# Shaping a nanobody against an XRE family transcriptional regulator

The nanobody in this study covered a mostly helical surface of a bacterial XRE family transcriptional regulator. Segments from near both ends of the target chain formed the site, mixing nonpolar side chains with acidic and basic ones.

Target sequence: MSRELQNSPDILARAFGDVLRSVRKERGLSQEELGDESGYHRTYVSLLERGLKSPSLQTIFQLAHALNTPPSKLLADVEGVMREMTP

Starting nanobody: QVQLQESGGGLVQAGGSLRLSCAASGSNVTFFVMGWYRQAPGKEREQVAGIMRSGLAVYADSVKGRFTISRDNDTVYLQMNSLKPEDTAVYYCAAVSFSPSYSSSYKRYWGQGTQVTVSS

Predicted structure:
């Protein structure tokens, strides 16, 4: 890993957070409701949406299930965001 | 249905400033990243800057410290300071969305471009 990554924002975590928040709002769910449906505390959902925590693979699948969307769709959208954030 | 309307290009002396604007519109479309690309004659189109909905921005090395991208909903701005003749190019607004369907239809939409010319 280069020294640039030590001082860079975590773009991937931010991208996931943006996509997660967008899908949650589209489904009309509060952070608390998504937490309840996915098995996580509201605070953890908030941290994920703000890009302050990185989700595990299990977390991604549980959130996708709670949002009634394929995990592959969530990750494809995250990939699209990342493509634009790498000049 | 998605349309990008650019403005703010023009002719400016080296060392000067310009501010580009671009408004994106589209029914029920979320633009996750907006940004600016540029293309000089005989060169490949290159990304200048990009900005996420959350406000996180990235810049090409050649413009860091001189250009600032900002965003208000679906309108994106590029403040260009300390302009150099090497910044002369057509500047294109870009906006990225994805389909709500199960296909991963990543789409980048383009504006028509606005000419920026920096004279010595």
């Amino acid at each position: 890993m280069s020294r640039e990554l030590q001082n860079s924002p975590d773009i991937l975590a931010r991208a996931f957070g943006d996509v997660l928040r967008s899908v949650r709002k589209e489904r009309g769910l509060s952070q608390e409701e998504l937490g309840d449906e996915s098995g996580y505390h509201r605070t953890y959902v908030s941290l994920l949406e703000r890009g302050l925590k990185s989700p595990s693979l299990q977390t991604i699948f549980q959130l996708a299930h709670a949002l009634n969307t394929p995990p592959s769709k969530l990750l494809a959208d995250v990939e699209g965001v990342m493509r634009e954030m790498t000049p | 249905q998605v349309q990008l309307q650019e403005s703010g290009g023009g002719l400016v002396q080296a060392g000067g400033s310009l501010r580009l604007s671009c408004a994106a519109s589209g029914s029920n479309v979320t633009f996750f990243v907006m940004g600016w690309y540029r293309q000089a004659p005989g060169k490949e189109r290159e990304q200048v800057a990009g900005i996420m909905r959350s406000g996180l921005a990235v810049y090409a090395d050649s413009v860091k410290g001189r250009f600032t991208i900002s965003r208000d909903n679906d309108t994106v701005y590029l403040q260009m300071n300390s302009l150099k003749p090497e910044d002369t190019a057509v500047y294109y607004c870009a906006a990225v969305s994805f389909s709500p369907s199960y296909s991963s239809s990543y789409k980048r939409y383009w504006g028509q471009g606005t000419q920026v010319t920096v004279s010595s």

Every structure and outcome here was a computed prediction, not a laboratory measurement. Residues were numbered sequentially along each chain, without an antibody numbering scheme. Each trial altered the best design so far, called the parent sequence.

## Trial 1: F to M at position 98, S to V at position 104

Engineered into the parent sequence, F to M at position 98 and S to V at position 104 were predicted to preserve binding. In the third binding loop, CDR3, M98 kept the phenylalanine's contact with target D77 and added G80 and V81, while V104 reached target A76. The extra contacts brought no clear advantage, and neither change was kept.

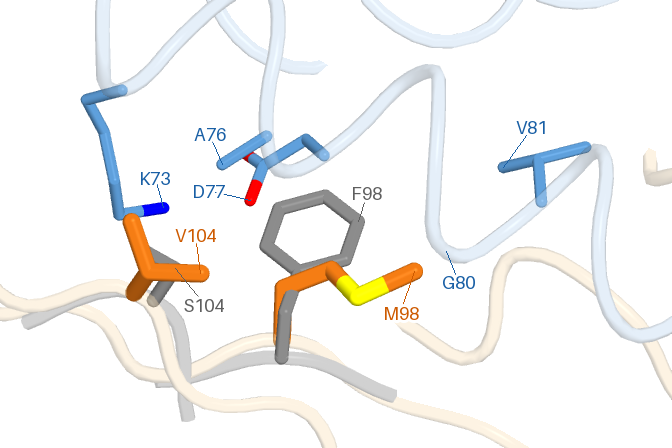
F to M at position 98 and S to V at position 104, with old side chains gray, new ones orange, and target residues including A76, D77, G80 and V81 blue. Throughout, dashed lines are the polar contacts of just the one model drawn; the discussion ignores those that don't recur across predictions.

## Trial 2: F to Y at position 98

Predicted binding strength with F to Y at position 98 seemed lower than for the parent sequence. The ring left target D77 for V23, E26 and K73 and formed a hydrogen bond to target R27. That bond apparently did not repay the move, and the parent stood.

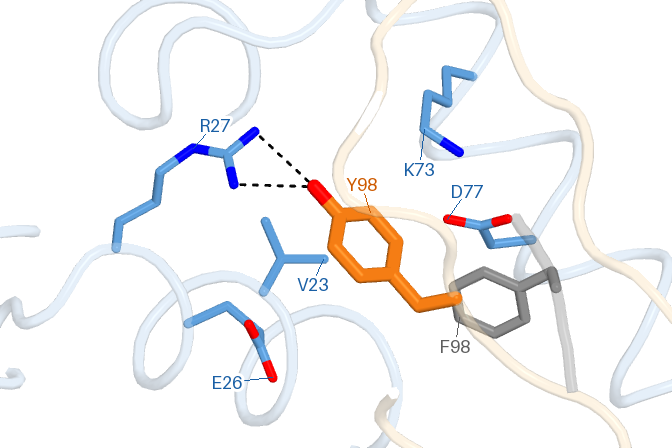
F to Y at position 98, with target V23, E26, R27, K73 and D77.

## Trial 3: R to Y at position 108

The change of R to Y at position 108 seemed to hurt predicted binding. This CDR3 arginine had formed a salt bridge with target E84. Tyrosine still hydrogen-bonded to the glutamate, but a neutral partner was probably a poor substitute for a positive charge, so arginine stayed.

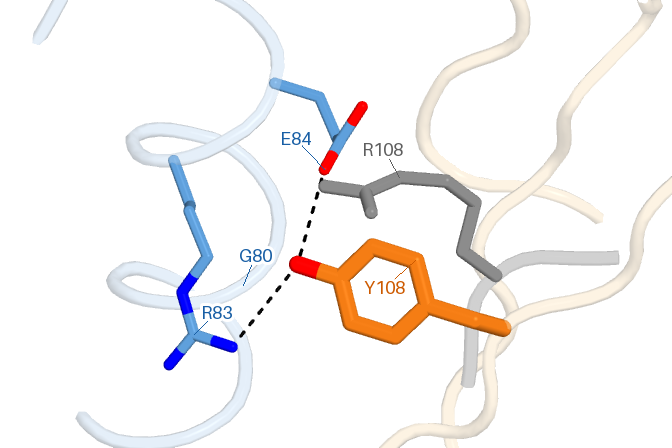
R to Y at position 108, with target G80, R83 and E84.

## Trial 4: F to Y at position 98, Y to I at position 106

Introduced together, F to Y at position 98 and Y to I at position 106 were predicted to tighten binding. In CDR3, Y106 had rested against target G80 and R83, whereas I106 lay against target D77, to which Y98 now hydrogen-bonded. Because Y98 alone had been unfavorable, the gain depended on the isoleucine, whose smaller side chain may have let the loop settle differently. This design became the parent sequence.

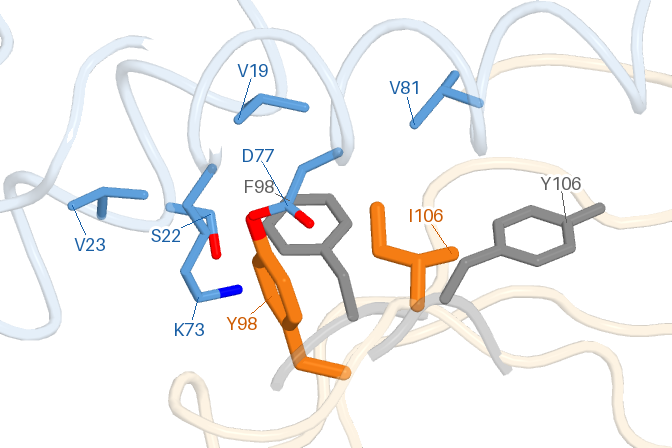
F to Y at position 98 and Y to I at position 106, with the old binder laid onto the new pose beside target K73, D77 and V81.

## Trial 5: I to V at position 51, V to H at position 96

With I to V at position 51 and V to H at position 96, modelled binding seemed far weaker than the parent's. Position 51, in CDR2, only grazed target M85 either way. In CDR3, H96 kept valine's contact with target E84 and added a hydrogen bond, but binder S54 lost hold of target R14. Histidine may have crowded the site, although neither change was tested alone. Both were dropped.

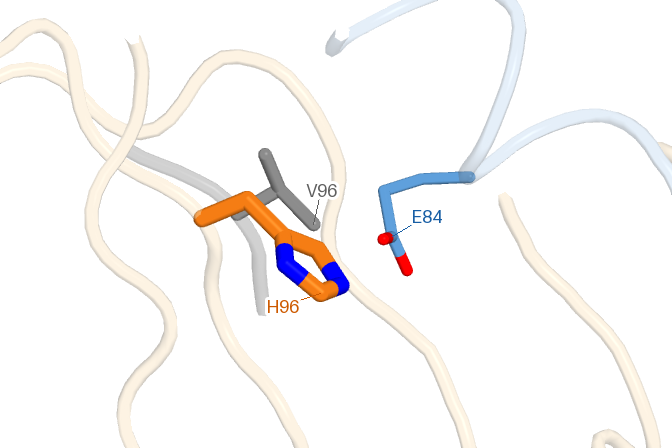
V to H at position 96, with target E84.

## Trial 6: V to N at position 33

Changing V to N at position 33 seemed to hurt predicted binding badly. This CDR1 residue stayed against target E84 and M85 and gained a hydrogen bond to the backbone of target V81, but binder Y37 lost its bond to E84. A polar amide probably suited this spot less than a small nonpolar group. Valine was retained.

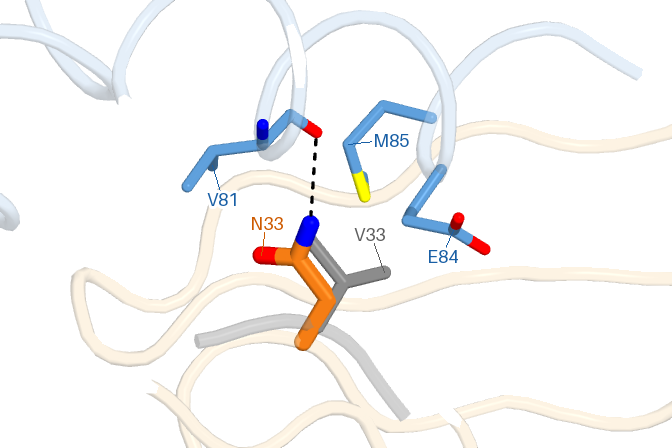
V to N at position 33, with target V81, E84 and M85.

## Trial 7: L to I at position 56

Built into the parent sequence, L to I at position 56 was predicted to preserve binding. The CDR2 leucine had covered target D10, I11 and R14, and its isomer still covered I11 and R14. Similar nonpolar bulk apparently sufficed, but the change was not adopted.

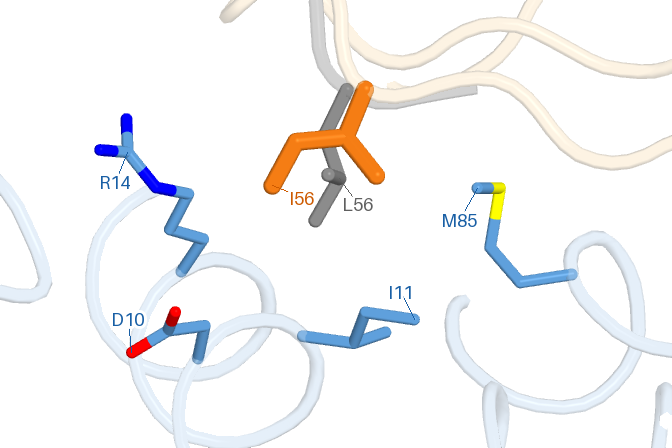
L to I at position 56, with target D10, I11 and R14.

## Trial 8: Y to Q at position 98, S to T at position 104

Computed binding strength with Y to Q at position 98 and S to T at position 104 seemed lower than the parent's. Glutamine gave up tyrosine's hydrogen bond and close contact with target D77, while position 104 remained at the fringe of the interface. Losing the ring was a plausible but unisolated cause, and the pair was discarded.

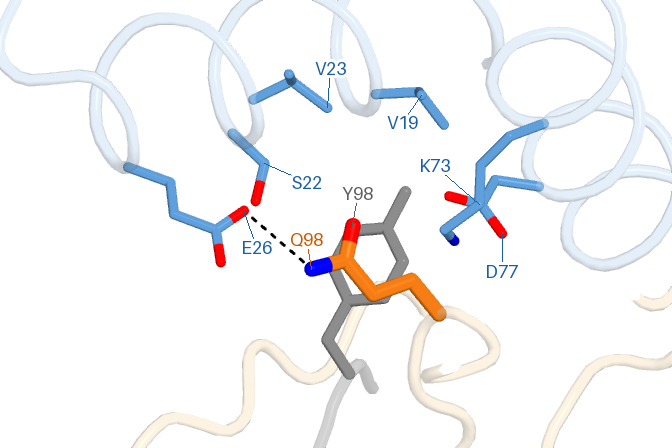
Y to Q at position 98, with target V23, E26, K73 and D77.

## Trial 9: V to A at position 96, Y to H at position 98

Changing V to A at position 96 and Y to H at position 98 seemed to hurt modelled binding. Alanine still touched target E84, and histidine kept a hydrogen bond to target D77 while leaning on K73. The smaller side chains may have filled the interface less well, but their effects could not be separated. The parent was unchanged.

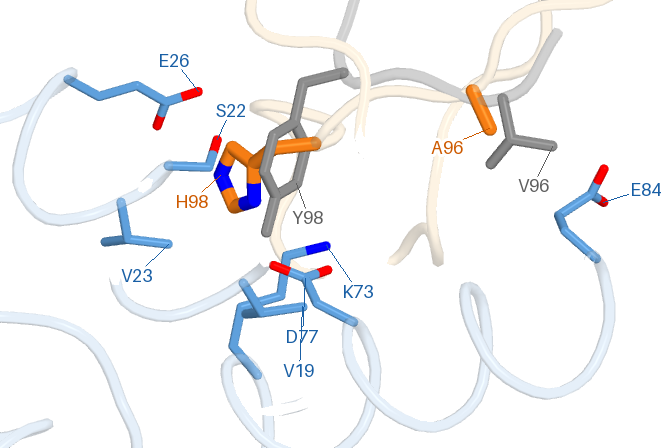
V to A at position 96 and Y to H at position 98, with target K73, D77 and E84.

## Trial 10: F to D at position 32, S to I at position 104

Engineered into the parent sequence, F to D at position 32 and S to I at position 104 were predicted to loosen binding greatly. The CDR1 phenylalanine had spanned target D18, V19, S22 and V81, but aspartate offered only a hydrogen bond to S22. Position 104 still just brushed target K73. A negative charge near valines and an aspartate was the likelier problem, though unproven, and neither change survived.

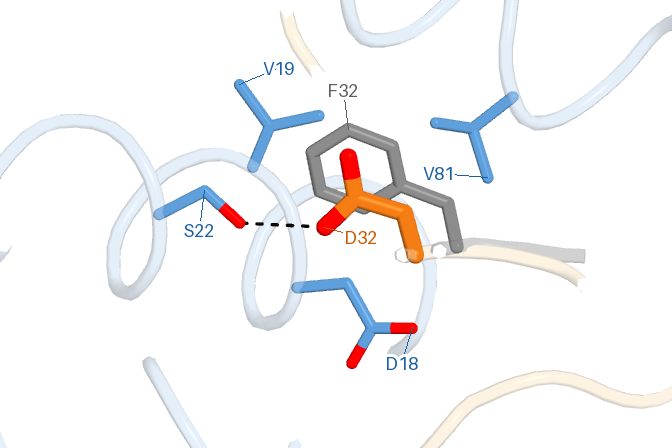
F to D at position 32, with target D18, V19, S22 and V81.

## Trial 11: Y to I at position 59

Predicted binding strength with Y to I at position 59 seemed level with the parent's. Both side chains at this CDR2 position merely skimmed target P87, so there was probably little to gain or lose. Tyrosine stayed.

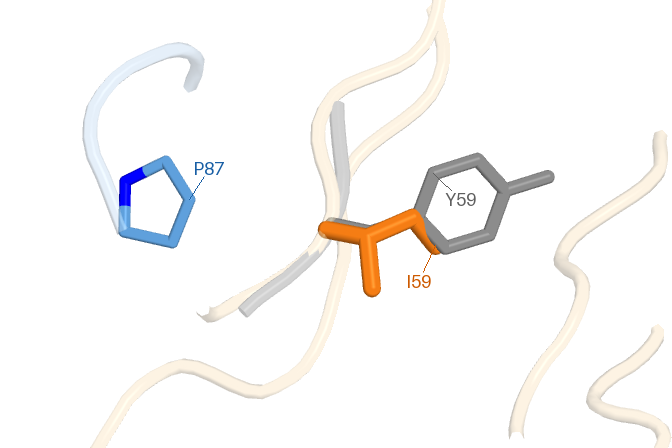
Y to I at position 59, with target P87.

## Trial 12: F to L at position 32

The change of F to L at position 32 seemed to help predicted binding. Leucine kept contact with target D18 but gave up V19, S22 and V81. Meanwhile binder Y98 shifted from target D77 to S22 and V23, and binder P100 met target E26. A smaller residue that remained nonpolar may have made room for CDR3 along this helix. The variant became the parent sequence.

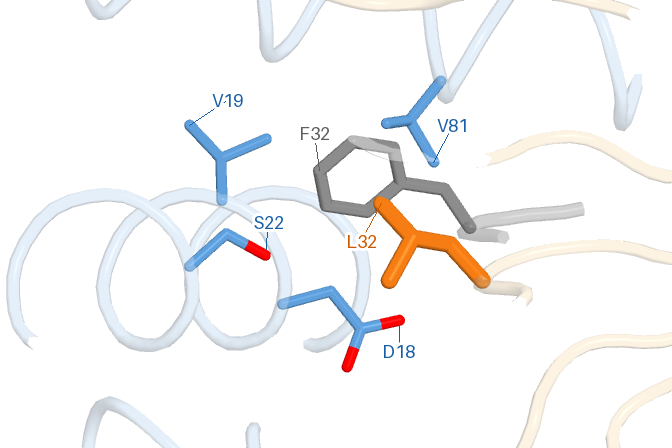
F to L at position 32, with target D18, V19, S22 and V81.

## Trial 13: S to E at position 54

Placed in the parent sequence, S to E at position 54 left expected binding about the same. The CDR2 serine had touched and hydrogen-bonded to target R14. Glutamate, despite its complementary charge, hardly engaged that arginine. The contacts did not explain why this cost nothing, and serine was kept.

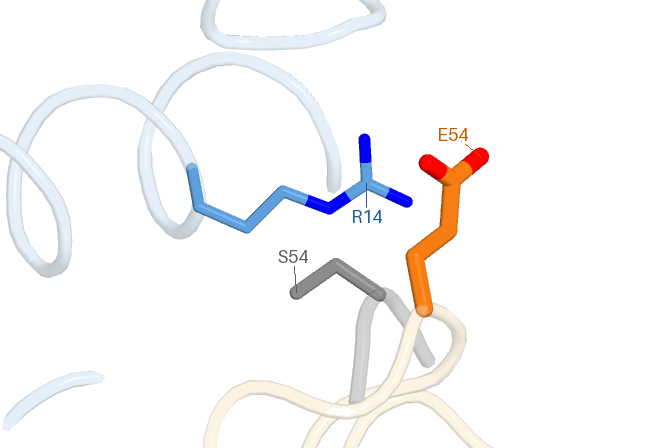
S to E at position 54, with target R14.

## Trial 14: I to F at position 106

Modelled binding strength with I to F at position 106 seemed far lower than the parent's. Isoleucine had fitted against target D77, G80 and V81. Phenylalanine lost the D77 contact, and binder S103 and S105 lost their hydrogen bonds to target K73. Like the original tyrosine, this ring was perhaps too bulky for the loop to sit well. Isoleucine remained.

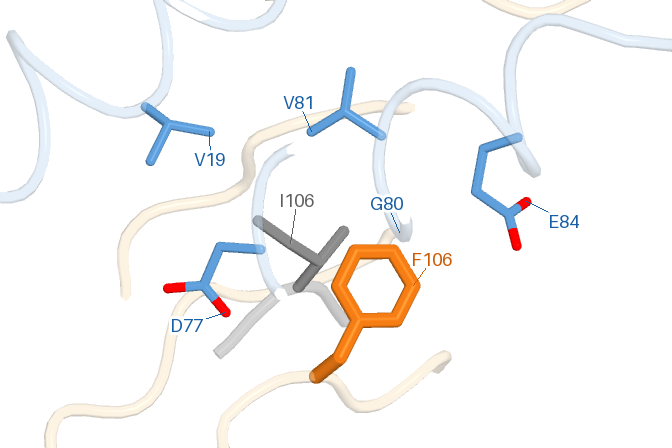
I to F at position 106, with target D77, G80 and V81.

## Trial 15: A to D at position 57

Changing A to D at position 57 seemed to hurt computed binding severely. Either residue at this CDR2 position made only glancing contact with target M85, so local contacts did not explain the result. The effect may have been indirect, since binder S103 and S105 lost hydrogen bonds to target K73, and S105 also to D77. The change was rejected.

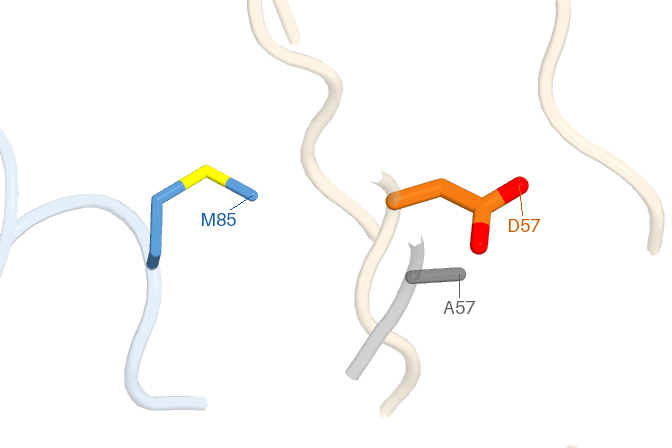
A to D at position 57, with target M85.

## Trial 16: M to L at position 52

Introduced into the parent sequence, M to L at position 52 was predicted to loosen binding. The CDR2 methionine had lain across target R14, A15 and M85, and leucine no longer reached A15. The longer, unbranched chain probably fitted better between the helices, and it was retained.

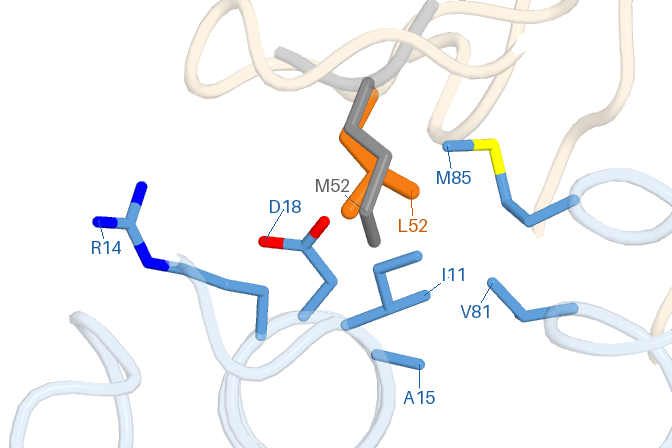
M to L at position 52, with target R14, A15 and M85.

## Trial 17: V to D at position 29, Y to D at position 102

With V to D at position 29 and Y to D at position 102, predicted binding strength seemed higher than the parent's. In CDR1, valine had made no lasting target contact, whereas D29 formed salt bridges with target R21 and K25. Position 102, in CDR3, only grazed target K73 before and after. The new charge pairs offered a plausible explanation, but no variant separated the changes. Both entered the parent sequence.

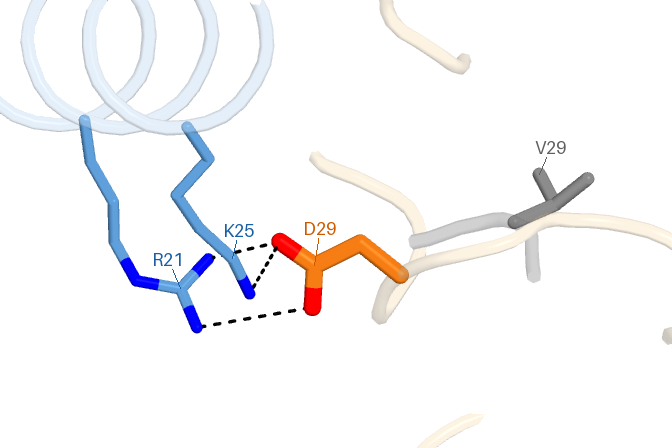
V to D at position 29, with target R21 and K25.

## Trial 18: V to K at position 33

The change of V to K at position 33 seemed to hurt modelled binding greatly. Lysine kept valine's contacts with target E84 and M85 and hydrogen-bonded to the E84 backbone, but the binder's framework residues Y37 and Q47 lost their own bonds to E84. As with asparagine, a polar replacement appeared to disrupt more than it added. Valine stayed.

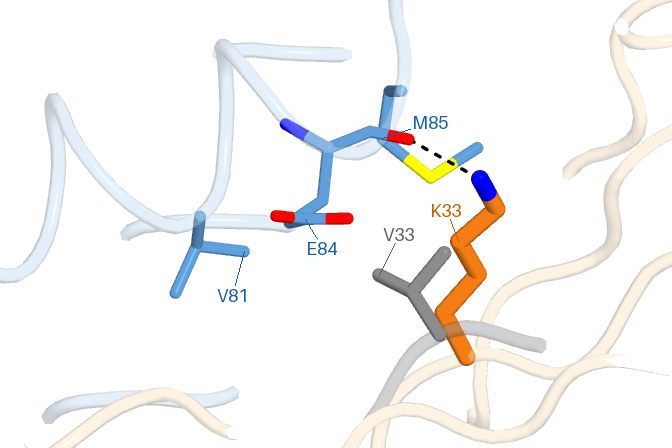
V to K at position 33, with target V81, E84 and M85.

## The resulting design

The best design came from trial 17. It carried D29, L32, Y98, D102 and I106, had a confidently modelled interface, and was predicted to bind far better than the starting nanobody.

Final sequence: QVQLQESGGGLVQAGGSLRLSCAASGSNDTFLVMGWYRQAPGKEREQVAGIMRSGLAVYADSVKGRFTISRDNDTVYLQMNSLKPEDTAVYYCAAVSYSPSDSSSIKRYWGQGTQVTVSS

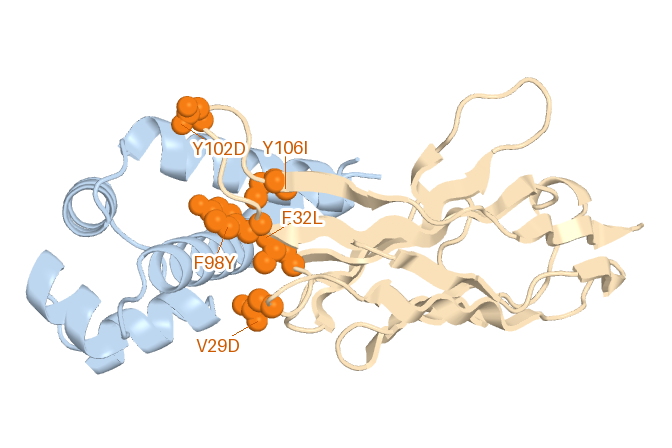
The final complex, with the target pale blue, the binder pale orange, and side chains that differ from the start as orange spheres.

## What this target wanted from a binder

Around target E84 and M85, the predictions favored a small nonpolar valine at binder position 33, a positive arginine at 108, and intact hydrogen bonds from Y37 and Q47. Valine also appeared to suit position 96, though it was only replaced in paired changes. Near target R14, they favored flexible methionine at binder position 52 and accepted either leucine or isoleucine at 56.

They preferred medium aliphatic side chains to aromatic rings at binder positions 32 and 106. With these in place, Y98 rested on target S22, V23 and E26, while CDR3 serines hydrogen-bonded to target K73 and D77. Tyrosine at 98 was favored only alongside I106. Aspartate at binder position 29, facing target R21 and K25, was favored in combination with D102.

The predictions argued against asparagine or lysine at binder position 33, a ring at 106, aspartate at 57 and probably aspartate at 32. They also warned against adding a hydrogen bond at the expense of the existing network around target E84.